Mutants of a minibinder against a Bro-N domain-containing protein

The surface that the binder covers is built from both strands and helices of the target, a Bro-N domain-containing protein from Pseudomonadota. The strands offer Ile6, Phe8, Phe10, Leu13, Phe18, Pro25 and Phe27, a mostly greasy patch. The helices offer Leu36, Leu76, Tyr77, Ile80, Phe91 and Trp94, with charged Glu73, Glu87, Arg90 and Glu98 among them.

Target sequence: MATDLIPFSFDSLAVRTFADDAGEPWFCAKDVCDVLGYVNDSDAIKKHCRTKGVAKRDSPTSSGVQALSFINEGNLYRLIIKSRKPEAERFESWVCDESG

The binder is a 91-residue minibinder, and its starting version has no reliably predicted placement on the target. Each mutant below carries one replacement and is compared with the template, the best design so far. Nothing here was measured in a laboratory: structures and outcomes are both computed, and each effect is called from how a structure prediction model scored the interface.

Starting binder sequence: DLEDFFESFLEIILFNPGLSERSAYILFALLMIANDEYADFMLEFLTKAREKLREFIHAVKNGGSEEEIEKVKRELREEFEELMREYEERQ

Modelled complex:
């Protein structure tokens, strides 16, 4: 099954996602980087992500089908905590303070 | 709008039954960052609704009946709406 996921969007921002055969979520790296303020998604992936958590998928775009990079949840977390966004720091503190 | 955000979040959980509670929180953080205007509300929701959110995630993960999942989803939506209403009154 190709990527036929529900993008979650918020105003003008959207992050394309899909669930793999095991039910695990994958997130479009370019969309995530745009949200987090990384200028170059390939560079951010190289610096902060694990290779096992990166996959390429042919995906529909406004310009036709293109091979997009997707990251797993572990790599999403890595990008969030390295982003220096104030909201990411608040979330990290929440996780550390909540023992849940 | 904030209701669209919440519905998208619920759909992601429903479509990803292998999603752990921790992974759901990480996804919620991304959505918080996508709309920084609502970050305070979103953290309040996570804090106050954590038990109900956990129930929803576990019901989906454990293959709960459609009726069970819809009941917990409805309860979580009601809590979200009440917290949103209270938050907006304070603004």
């Amino acid at each position: 099954m190709a990527t036929d996921l529900i993008p979650f969007s918020f105003d003008s921002l959207a992050v394309r996602t899909f669930a793999d055969d095991a039910g695990e979520p994958w997130f479009c790296a370019k969309d995530v980087c745009d949200v987090l303020g990384y200028v170059n998604d390939s560079d951010a992936i190289k610096k902060h992500c694990r290779t096992k958590g990166v996959a390429k998928r042919d995906s529909p775009t406004s310009s036709g089908v293109q091979a997009l990079s997707f990251i797993n949840e572990g790599n999403l977390y890595r990008l969030i905590i390295k982003s220096r966004k104030p909201e990411a720091e608040r979330f990290e503190s929440w996780v550390c303070d909540e023992s849940g | 709008d904030l209701e669209d955000f919440f519905e998208s979040f619920l759909e992601i959980i429903l479509f990803n039954p292998g999603l752990s509670e921790r992974s759901a929180y990480i996804l919620f953080a991304l959505l918080m960052i996508a709309n920084d205007e609502y970050a305070d509300f979103m953290l309040e929701f996570l804090t106050k609704a954590r038990e109900k959110l956990r129930e929803f995630i576990h019901a989906v993960k454990n293959g709960g009946s459609e009726e069970e999942i819809e009941k917990v989803k409805r309860e979580l939506r009601e809590e979200f709406e009440e917290l949103m209403r209270e938050y907006e009154e304070r603004q």

1. What does the aspartate 40 to histidine replacement do in the binder's third helix? Prediction: the mutant comes out behind, so the template keeps Asp40. Neither version is placed with confidence, so there are no dependable contacts to compare. The replacement removes a negative charge and adds an aromatic ring, but the models do not show which of these matters.

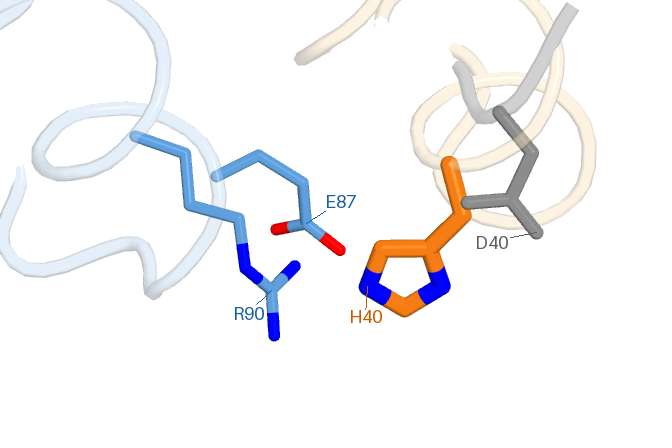
Close-up of aspartate 40 to histidine, with the old side chain in gray, the new one in orange, and target residues Glu87 and Arg90 in blue. Only one of the repeated predictions is pictured each time, with dashes for its possible hydrogen bonds; the text goes by what most predictions agree on, which may be fewer bonds.

2. Further along the same helix, how does the leucine 46 to tyrosine mutant fare? Prediction: this replacement is predicted to weaken binding, and Leu46 stays. Again the model settles on no trustworthy placement before or after. Tyrosine is bulkier than leucine and carries a polar hydroxyl, but without a dependable interface the loss can't be tied to any target residue.

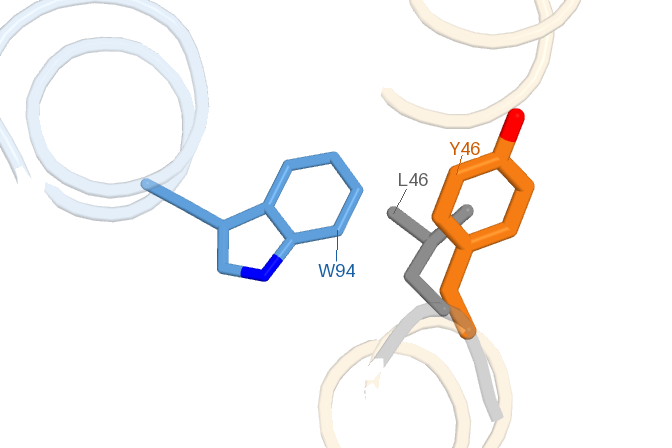
Close-up of leucine 46 to tyrosine, with target residue Trp94 drawn.

3. Asn35 lies in the loop between the second and third helices; what follows from asparagine 35 to arginine? Prediction: binding is predicted to diminish, and the template remains the starting design. The replacement puts a long, positively charged side chain where a short, neutral one was. Both placements are uncertain, so the contacts offer no explanation.

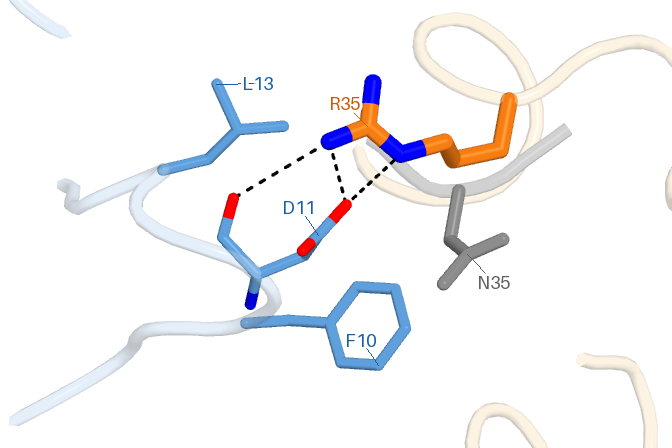
Close-up of asparagine 35 to arginine, with target residues Phe10, Asp11 and Leu13 drawn.

4. In the second helix, what does isoleucine 26 to leucine change, given that the two side chains are equally greasy and equal in size? Prediction: the mutant comes out far ahead and becomes the new template, carrying Leu26 forward. With isoleucine, no reliable placement exists; with leucine, the side chain rests against the target's Leu76, Tyr77, Ile80 and Phe91. A greasy side chain suits these largely greasy neighbors, though that alone doesn't explain why leucine does so much better than isoleucine, since only the branching differs.

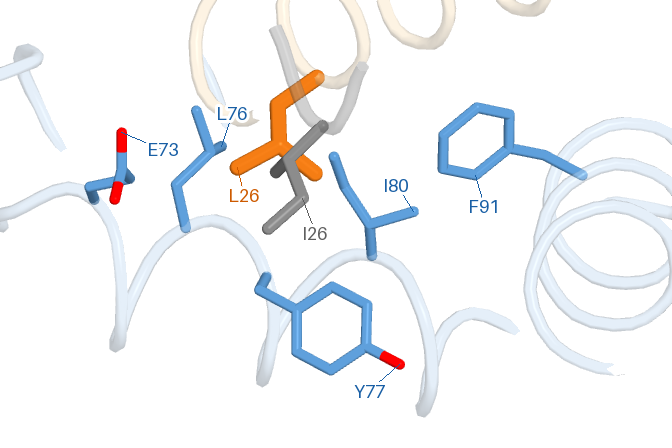
Close-up of isoleucine 26 to leucine, with target residues Glu73, Leu76, Tyr77, Ile80 and Phe91 drawn.

5. What happens when leucine 19 to methionine is made in the loop between the first and second helices? Prediction: it is predicted to strengthen binding by a wide margin, and the template now holds both Leu26 and Met19. The local contact is the same before and after: leucine and methionine each sit against the target's Pro25. The differences lie elsewhere. The binder's Phe5 now meets Phe8, Ile12 meets Ile6 and Asn16 meets Ala19, while Asn16 leaves the target's Leu5, the backbone of Ser23 gives up a hydrogen bond to Glu73, and Leu30 leaves Val32. The gain may come from this wider resettling, but the contacts don't prove it.

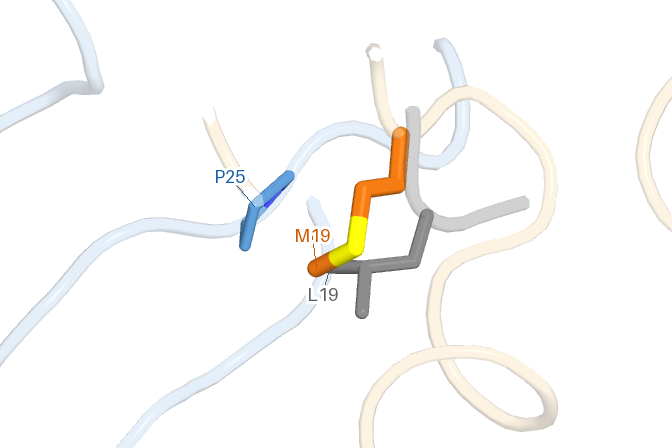
Close-up of leucine 19 to methionine, with target residue Pro25 drawn.

6. Leu27 is in the second helix; how does the leucine 27 to phenylalanine mutant compare? Prediction: it falls far behind, and Leu27 is kept. In the template, the binder's Leu27 touches the target's Phe8 and Phe27. The new ring keeps Phe8 but trades Phe27 for Val15. Leu30 picks up Val32, while the binder's Phe5, Ile12 and Asn16 lose Phe8, Ile6 and Ala19. Phenylalanine is just as greasy, so its greater bulk is the likelier problem.

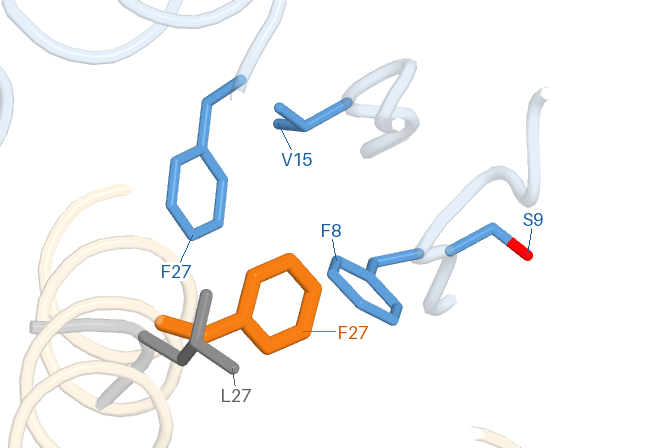
Close-up of leucine 27 to phenylalanine, with target residues Phe8, Ser9, Val15 and Phe27 drawn.

7. What if the charge is reversed near the start of the second helix, with arginine 22 to aspartate? Prediction: the mutant comes out level with the template, which keeps Arg22. This is a surprise on paper. Arg22 lies against the target's Glu73 and forms a salt bridge with it, whereas Asp22 puts a second negative charge close by. Like charges repel, so a loss might be expected, and the contacts don't explain its absence. The salt bridge seems to count for little in this prediction.

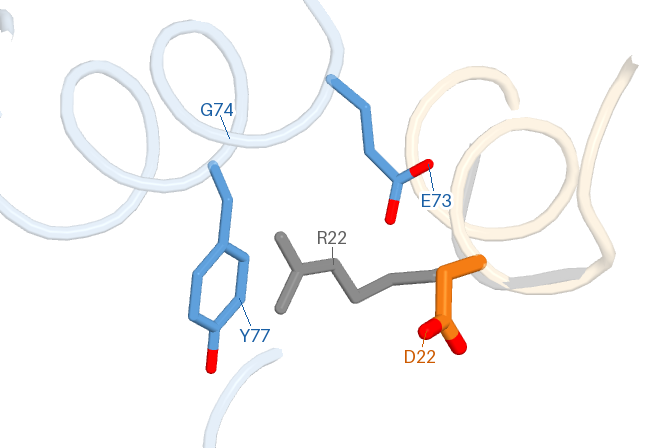
Close-up of arginine 22 to aspartate, with target residues Glu73, Gly74 and Tyr77 drawn.

8. How does the third helix take leucine 43 to lysine? Prediction: binding is predicted to weaken greatly, so Leu43 stays. Leu43 rests on the target's Arg90 and Trp94; Lys43 touches Phe91 instead. Other contacts go too: Leu26 with Phe91, Met32 with Glu87, and the hydrogen bond from Thr47 to Trp94. A likely reason is that lysine brings a positive charge to a spot beside the target's own positive Arg90.

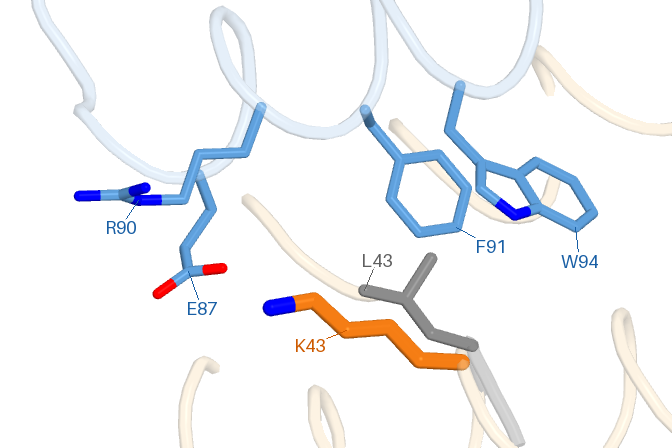
Close-up of leucine 43 to lysine, with target residues Glu87, Arg90, Phe91 and Trp94 drawn.

9. What does cutting a side chain down do in the second helix, as in leucine 30 to alanine? Prediction: the mutant lands far behind the template, and Leu30 is retained. The leucine sits against the target's Leu36, Leu76 and Ile80, three greasy residues. With alanine, the model no longer finds a dependable placement for the binder. Alanine is greasy but small, so it probably leaves too little surface to fill this spot.

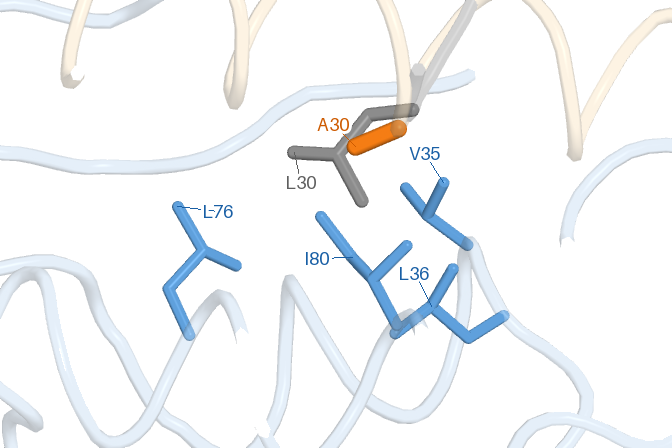
Close-up of leucine 30 to alanine, with target residues Val35, Leu36, Leu76 and Ile80 drawn.

10. In the first helix, what comes of isoleucine 12 to tyrosine? Prediction: it is predicted to diminish binding, and Ile12 remains in the template. Locally the mutant looks richer, since Tyr12 keeps the target's Ile6 and Phe8 and adds Thr17, both by contact and through a hydrogen bond. Leu26, Leu30 and Leu31 also gain Glu73, Val35 and Phe8. Against that, Phe5 loses Phe8, Ser8 loses its hydrogen bond to the backbone of Ser9, and Phe15 loses Ile6. The bulkier side chain may disturb its neighbors in the first helix.

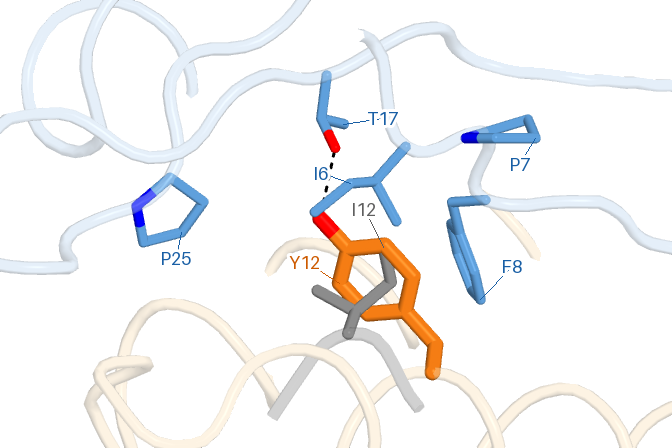
Close-up of isoleucine 12 to tyrosine, with target residues Ile6, Pro7, Phe8, Thr17 and Pro25 drawn.

11. Asn16 sits in the loop after the first helix; does a large greasy ring suit it, as in asparagine 16 to phenylalanine? Prediction: the mutant comes out far behind, leaving Asn16 in place. Phe16 holds the target's Ala19 and Pro25 and reaches Thr17 and Phe18 as well, and Leu31 gains Phe8 and Leu13 while Arg50 gains Trp94. Yet Phe5 loses Phe8, Ile12 loses Ile6 and Pro17 loses Gly23. More contact at one position doesn't mean a better score, and the ring's size may cost more around it than it earns.

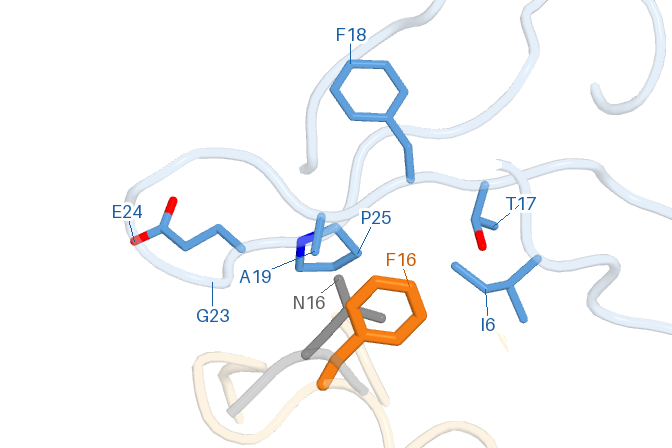
Close-up of asparagine 16 to phenylalanine, with target residues Ile6, Thr17, Phe18, Ala19, Gly23, Glu24 and Pro25 drawn.

12. What does arginine 50 to tyrosine do in the third helix? Prediction: it is predicted to weaken binding strongly, and the template keeps Arg50. The arginine side chain makes a hydrogen bond to the backbone of the target's Glu98. Tyr50 gives that up and leans on Trp94 and Ser99. Elsewhere, Phe9 gains Phe8, Leu30 gains Val32 and the backbone of Ser23 bonds to Glu73, while Phe5 loses Phe8 and Asn16 loses Ala19 and Pro25. The lost hydrogen bond is a plausible part of the cost, alongside those distant changes.

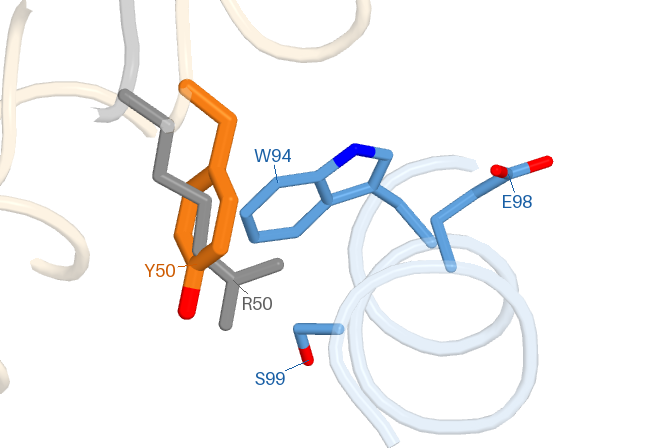
Close-up of arginine 50 to tyrosine, with target residues Trp94, Glu98 and Ser99 drawn.

13. Near the end of the second helix, how does methionine 32 to phenylalanine turn out? Prediction: the mutant trails the template by a wide margin, so Met32 stays. Met32 touches the target's Glu87 and Phe91, while Phe32 holds no lasting contact with the target. Small gains appear around it, with Phe9 on Phe8, Leu30 on Val35 and Ala39 on Glu87, but they don't make up the difference. The rigid ring probably fits here less well than the flexible methionine.

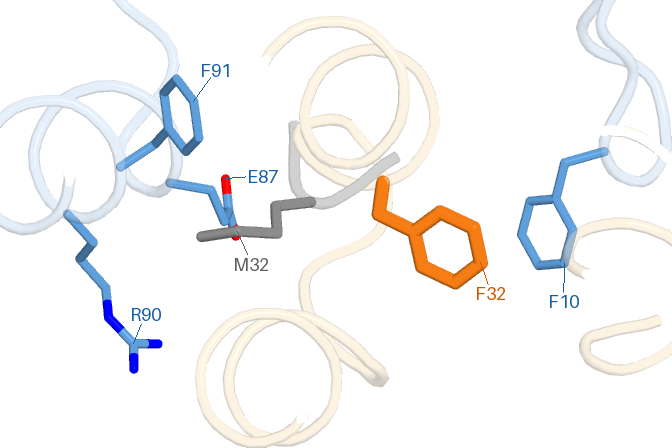
Close-up of methionine 32 to phenylalanine, with target residues Phe10, Glu87, Arg90 and Phe91 drawn.

14. With Met19 now in the template, what does returning leucine 26 to isoleucine do? Prediction: it comes out behind, and Leu26 is kept. Ile26 still meets the target's Leu76, Tyr77 and Phe91, but it exchanges greasy Ile80 for charged Glu73, while Leu30 gains Phe8. Leucine is thus favored here both with and without Met19. The lost contact with Ile80 may contribute.

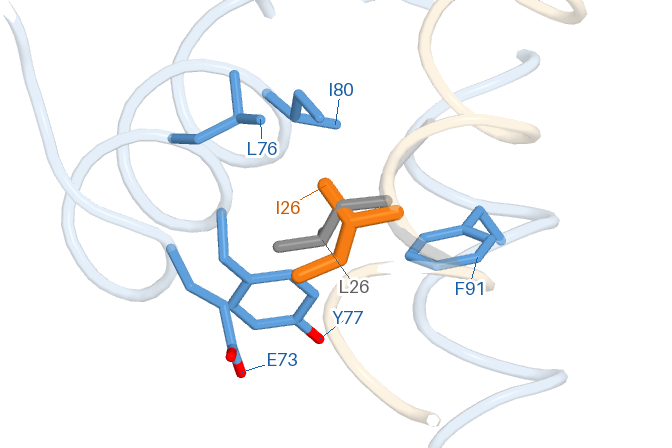
Close-up of leucine 26 to isoleucine, with target residues Glu73, Leu76, Tyr77, Ile80 and Phe91 drawn.

15. What if one aromatic side chain stands in for another at the end of the first helix, with phenylalanine 15 to tryptophan? Prediction: binding is predicted to drop sharply, and Phe15 remains. Both side chains rest on the target's Ile6, and no other contact changes, so the contacts don't account for the loss. Tryptophan's larger size is a possible cause, no more.

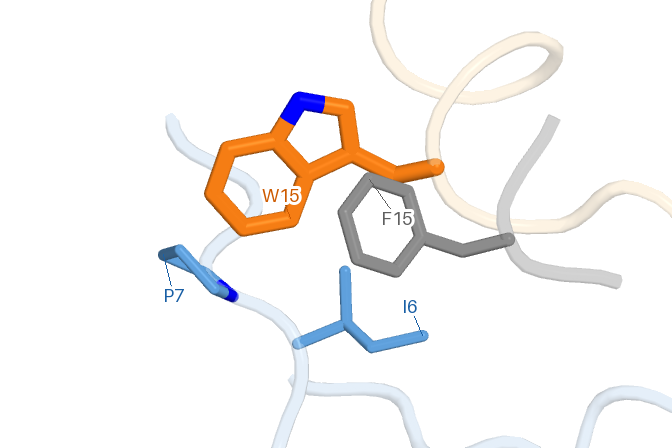
Close-up of phenylalanine 15 to tryptophan, with target residues Ile6 and Pro7 drawn.

16. How does phenylalanine 9 to glutamate behave in the first helix? Prediction: the mutant finishes far behind the template, which keeps Phe9. The phenylalanine only grazes the target's Phe8, and Glu9 doesn't hold even that; Met32 also lets go of Glu87. So slight a contact hardly explains so large a loss. Still, a negative charge is a poor match for greasy Phe8.

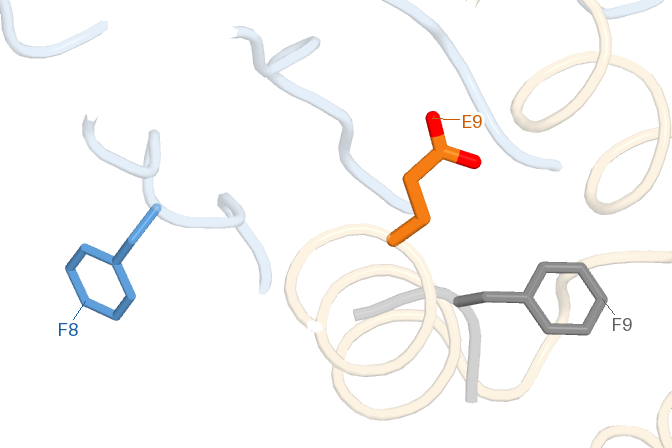
Close-up of phenylalanine 9 to glutamate, with target residue Phe8 drawn.

17. Leu30 has already been tried as alanine; what does leucine 30 to tyrosine give? Prediction: it is predicted to weaken binding by a large margin, and Leu30 stays once more. The contacts with the target's Leu36, Leu76 and Ile80 disappear along with any reliable placement. Since smaller alanine and larger, more polar tyrosine both fail in the prediction, a greasy side chain of middling size appears to suit this spot.

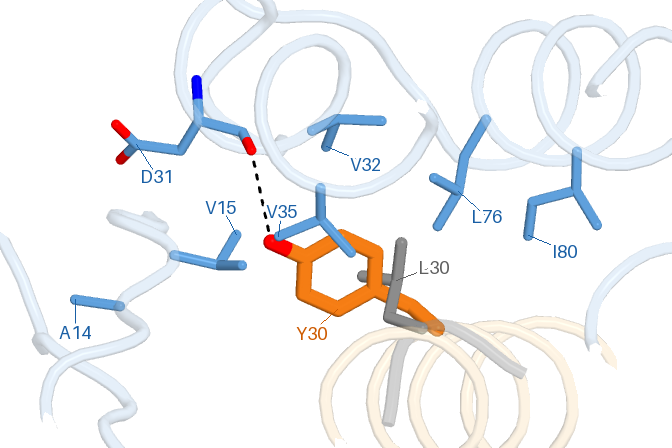
Close-up of leucine 30 to tyrosine, with target residues Ala14, Val15, Asp31, Val32, Val35, Leu76 and Ile80 drawn.

18. Finally, what does serine 8 to asparagine do in the first helix? Prediction: the mutant is about even with the template, so Ser8 is kept. Ser8 touches the target's Ser9 and forms a hydrogen bond to its backbone. Asn8 keeps that bond, adds another to the backbone of Pro7 and touches Phe8, while Leu31 gains Leu13. Both side chains are small to medium and polar, which may be why either serves.

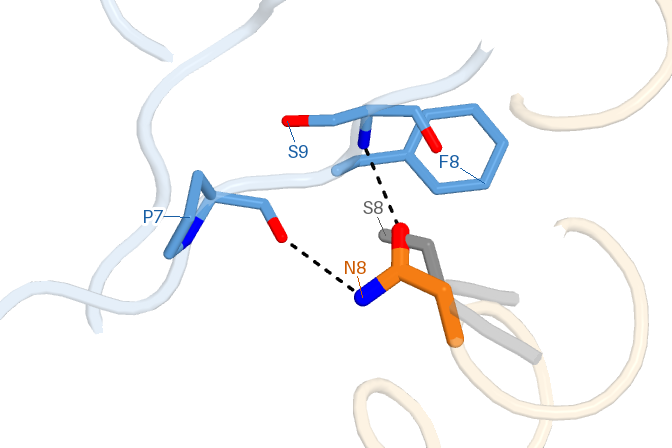
Close-up of serine 8 to asparagine, with target residues Pro7, Phe8 and Ser9 drawn.

The best design overall is the template reached at the fifth mutant: the starting sequence with Leu26 and Met19. It is predicted to bind far better than the start, with a confidently modelled interface.

Final binder sequence: DLEDFFESFLEIILFNPGMSERSAYLLFALLMIANDEYADFMLEFLTKAREKLREFIHAVKNGGSEEEIEKVKRELREEFEELMREYEERQ

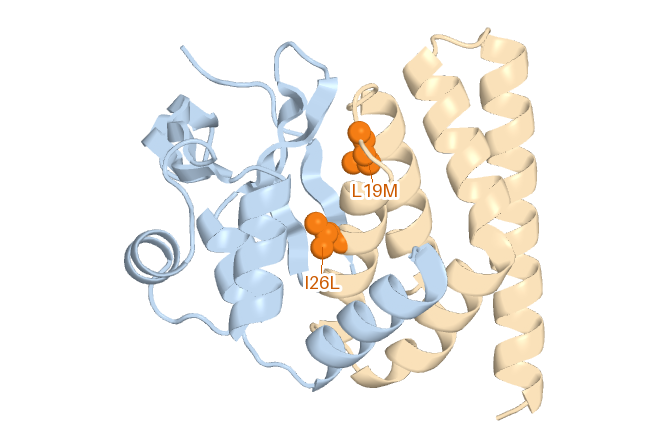
The whole final complex, with the target in pale blue, the binder in pale orange, and the side chains that differ from the start shown as orange spheres.

What, then, does this target want from a binder? The predictions favor a second helix with greasy side chains of the right size. Leucine is preferred to isoleucine at 26, facing the target's Leu76, Tyr77, Ile80 and Phe91. Position 30 favors leucine over both alanine and tyrosine, against Leu36, Leu76 and Ile80. Leucine at 27 and methionine at 32 each do better than phenylalanine, so added aromatic bulk is best avoided there.

In the first helix, the predictions favor Phe9 over glutamate, Ile12 over tyrosine and Phe15 over tryptophan, near the target's Ile6 and Phe8. In the loop that follows, Met19 is preferred to leucine against Pro25, and Asn16 to phenylalanine. In the third helix, Leu43 should stay greasy rather than become lysine beside Arg90, and Arg50, which bonds to the backbone of Glu98, is preferred to tyrosine.

Some positions look forgiving: 22 accepts either charge near Glu73, and 8 accepts serine or asparagine. The advice to keep Asn35, Asp40 and Leu46 is weaker, because their replacements were judged before the binder had a reliable placement. In the final model, Asp40 forms a salt bridge with Arg90 and Leu46 rests on Trp94, which fits keeping both. The broadest caution is that extra contacts or a new hydrogen bond at one position, as with Tyr12 and Phe16, don't ensure a better predicted interface.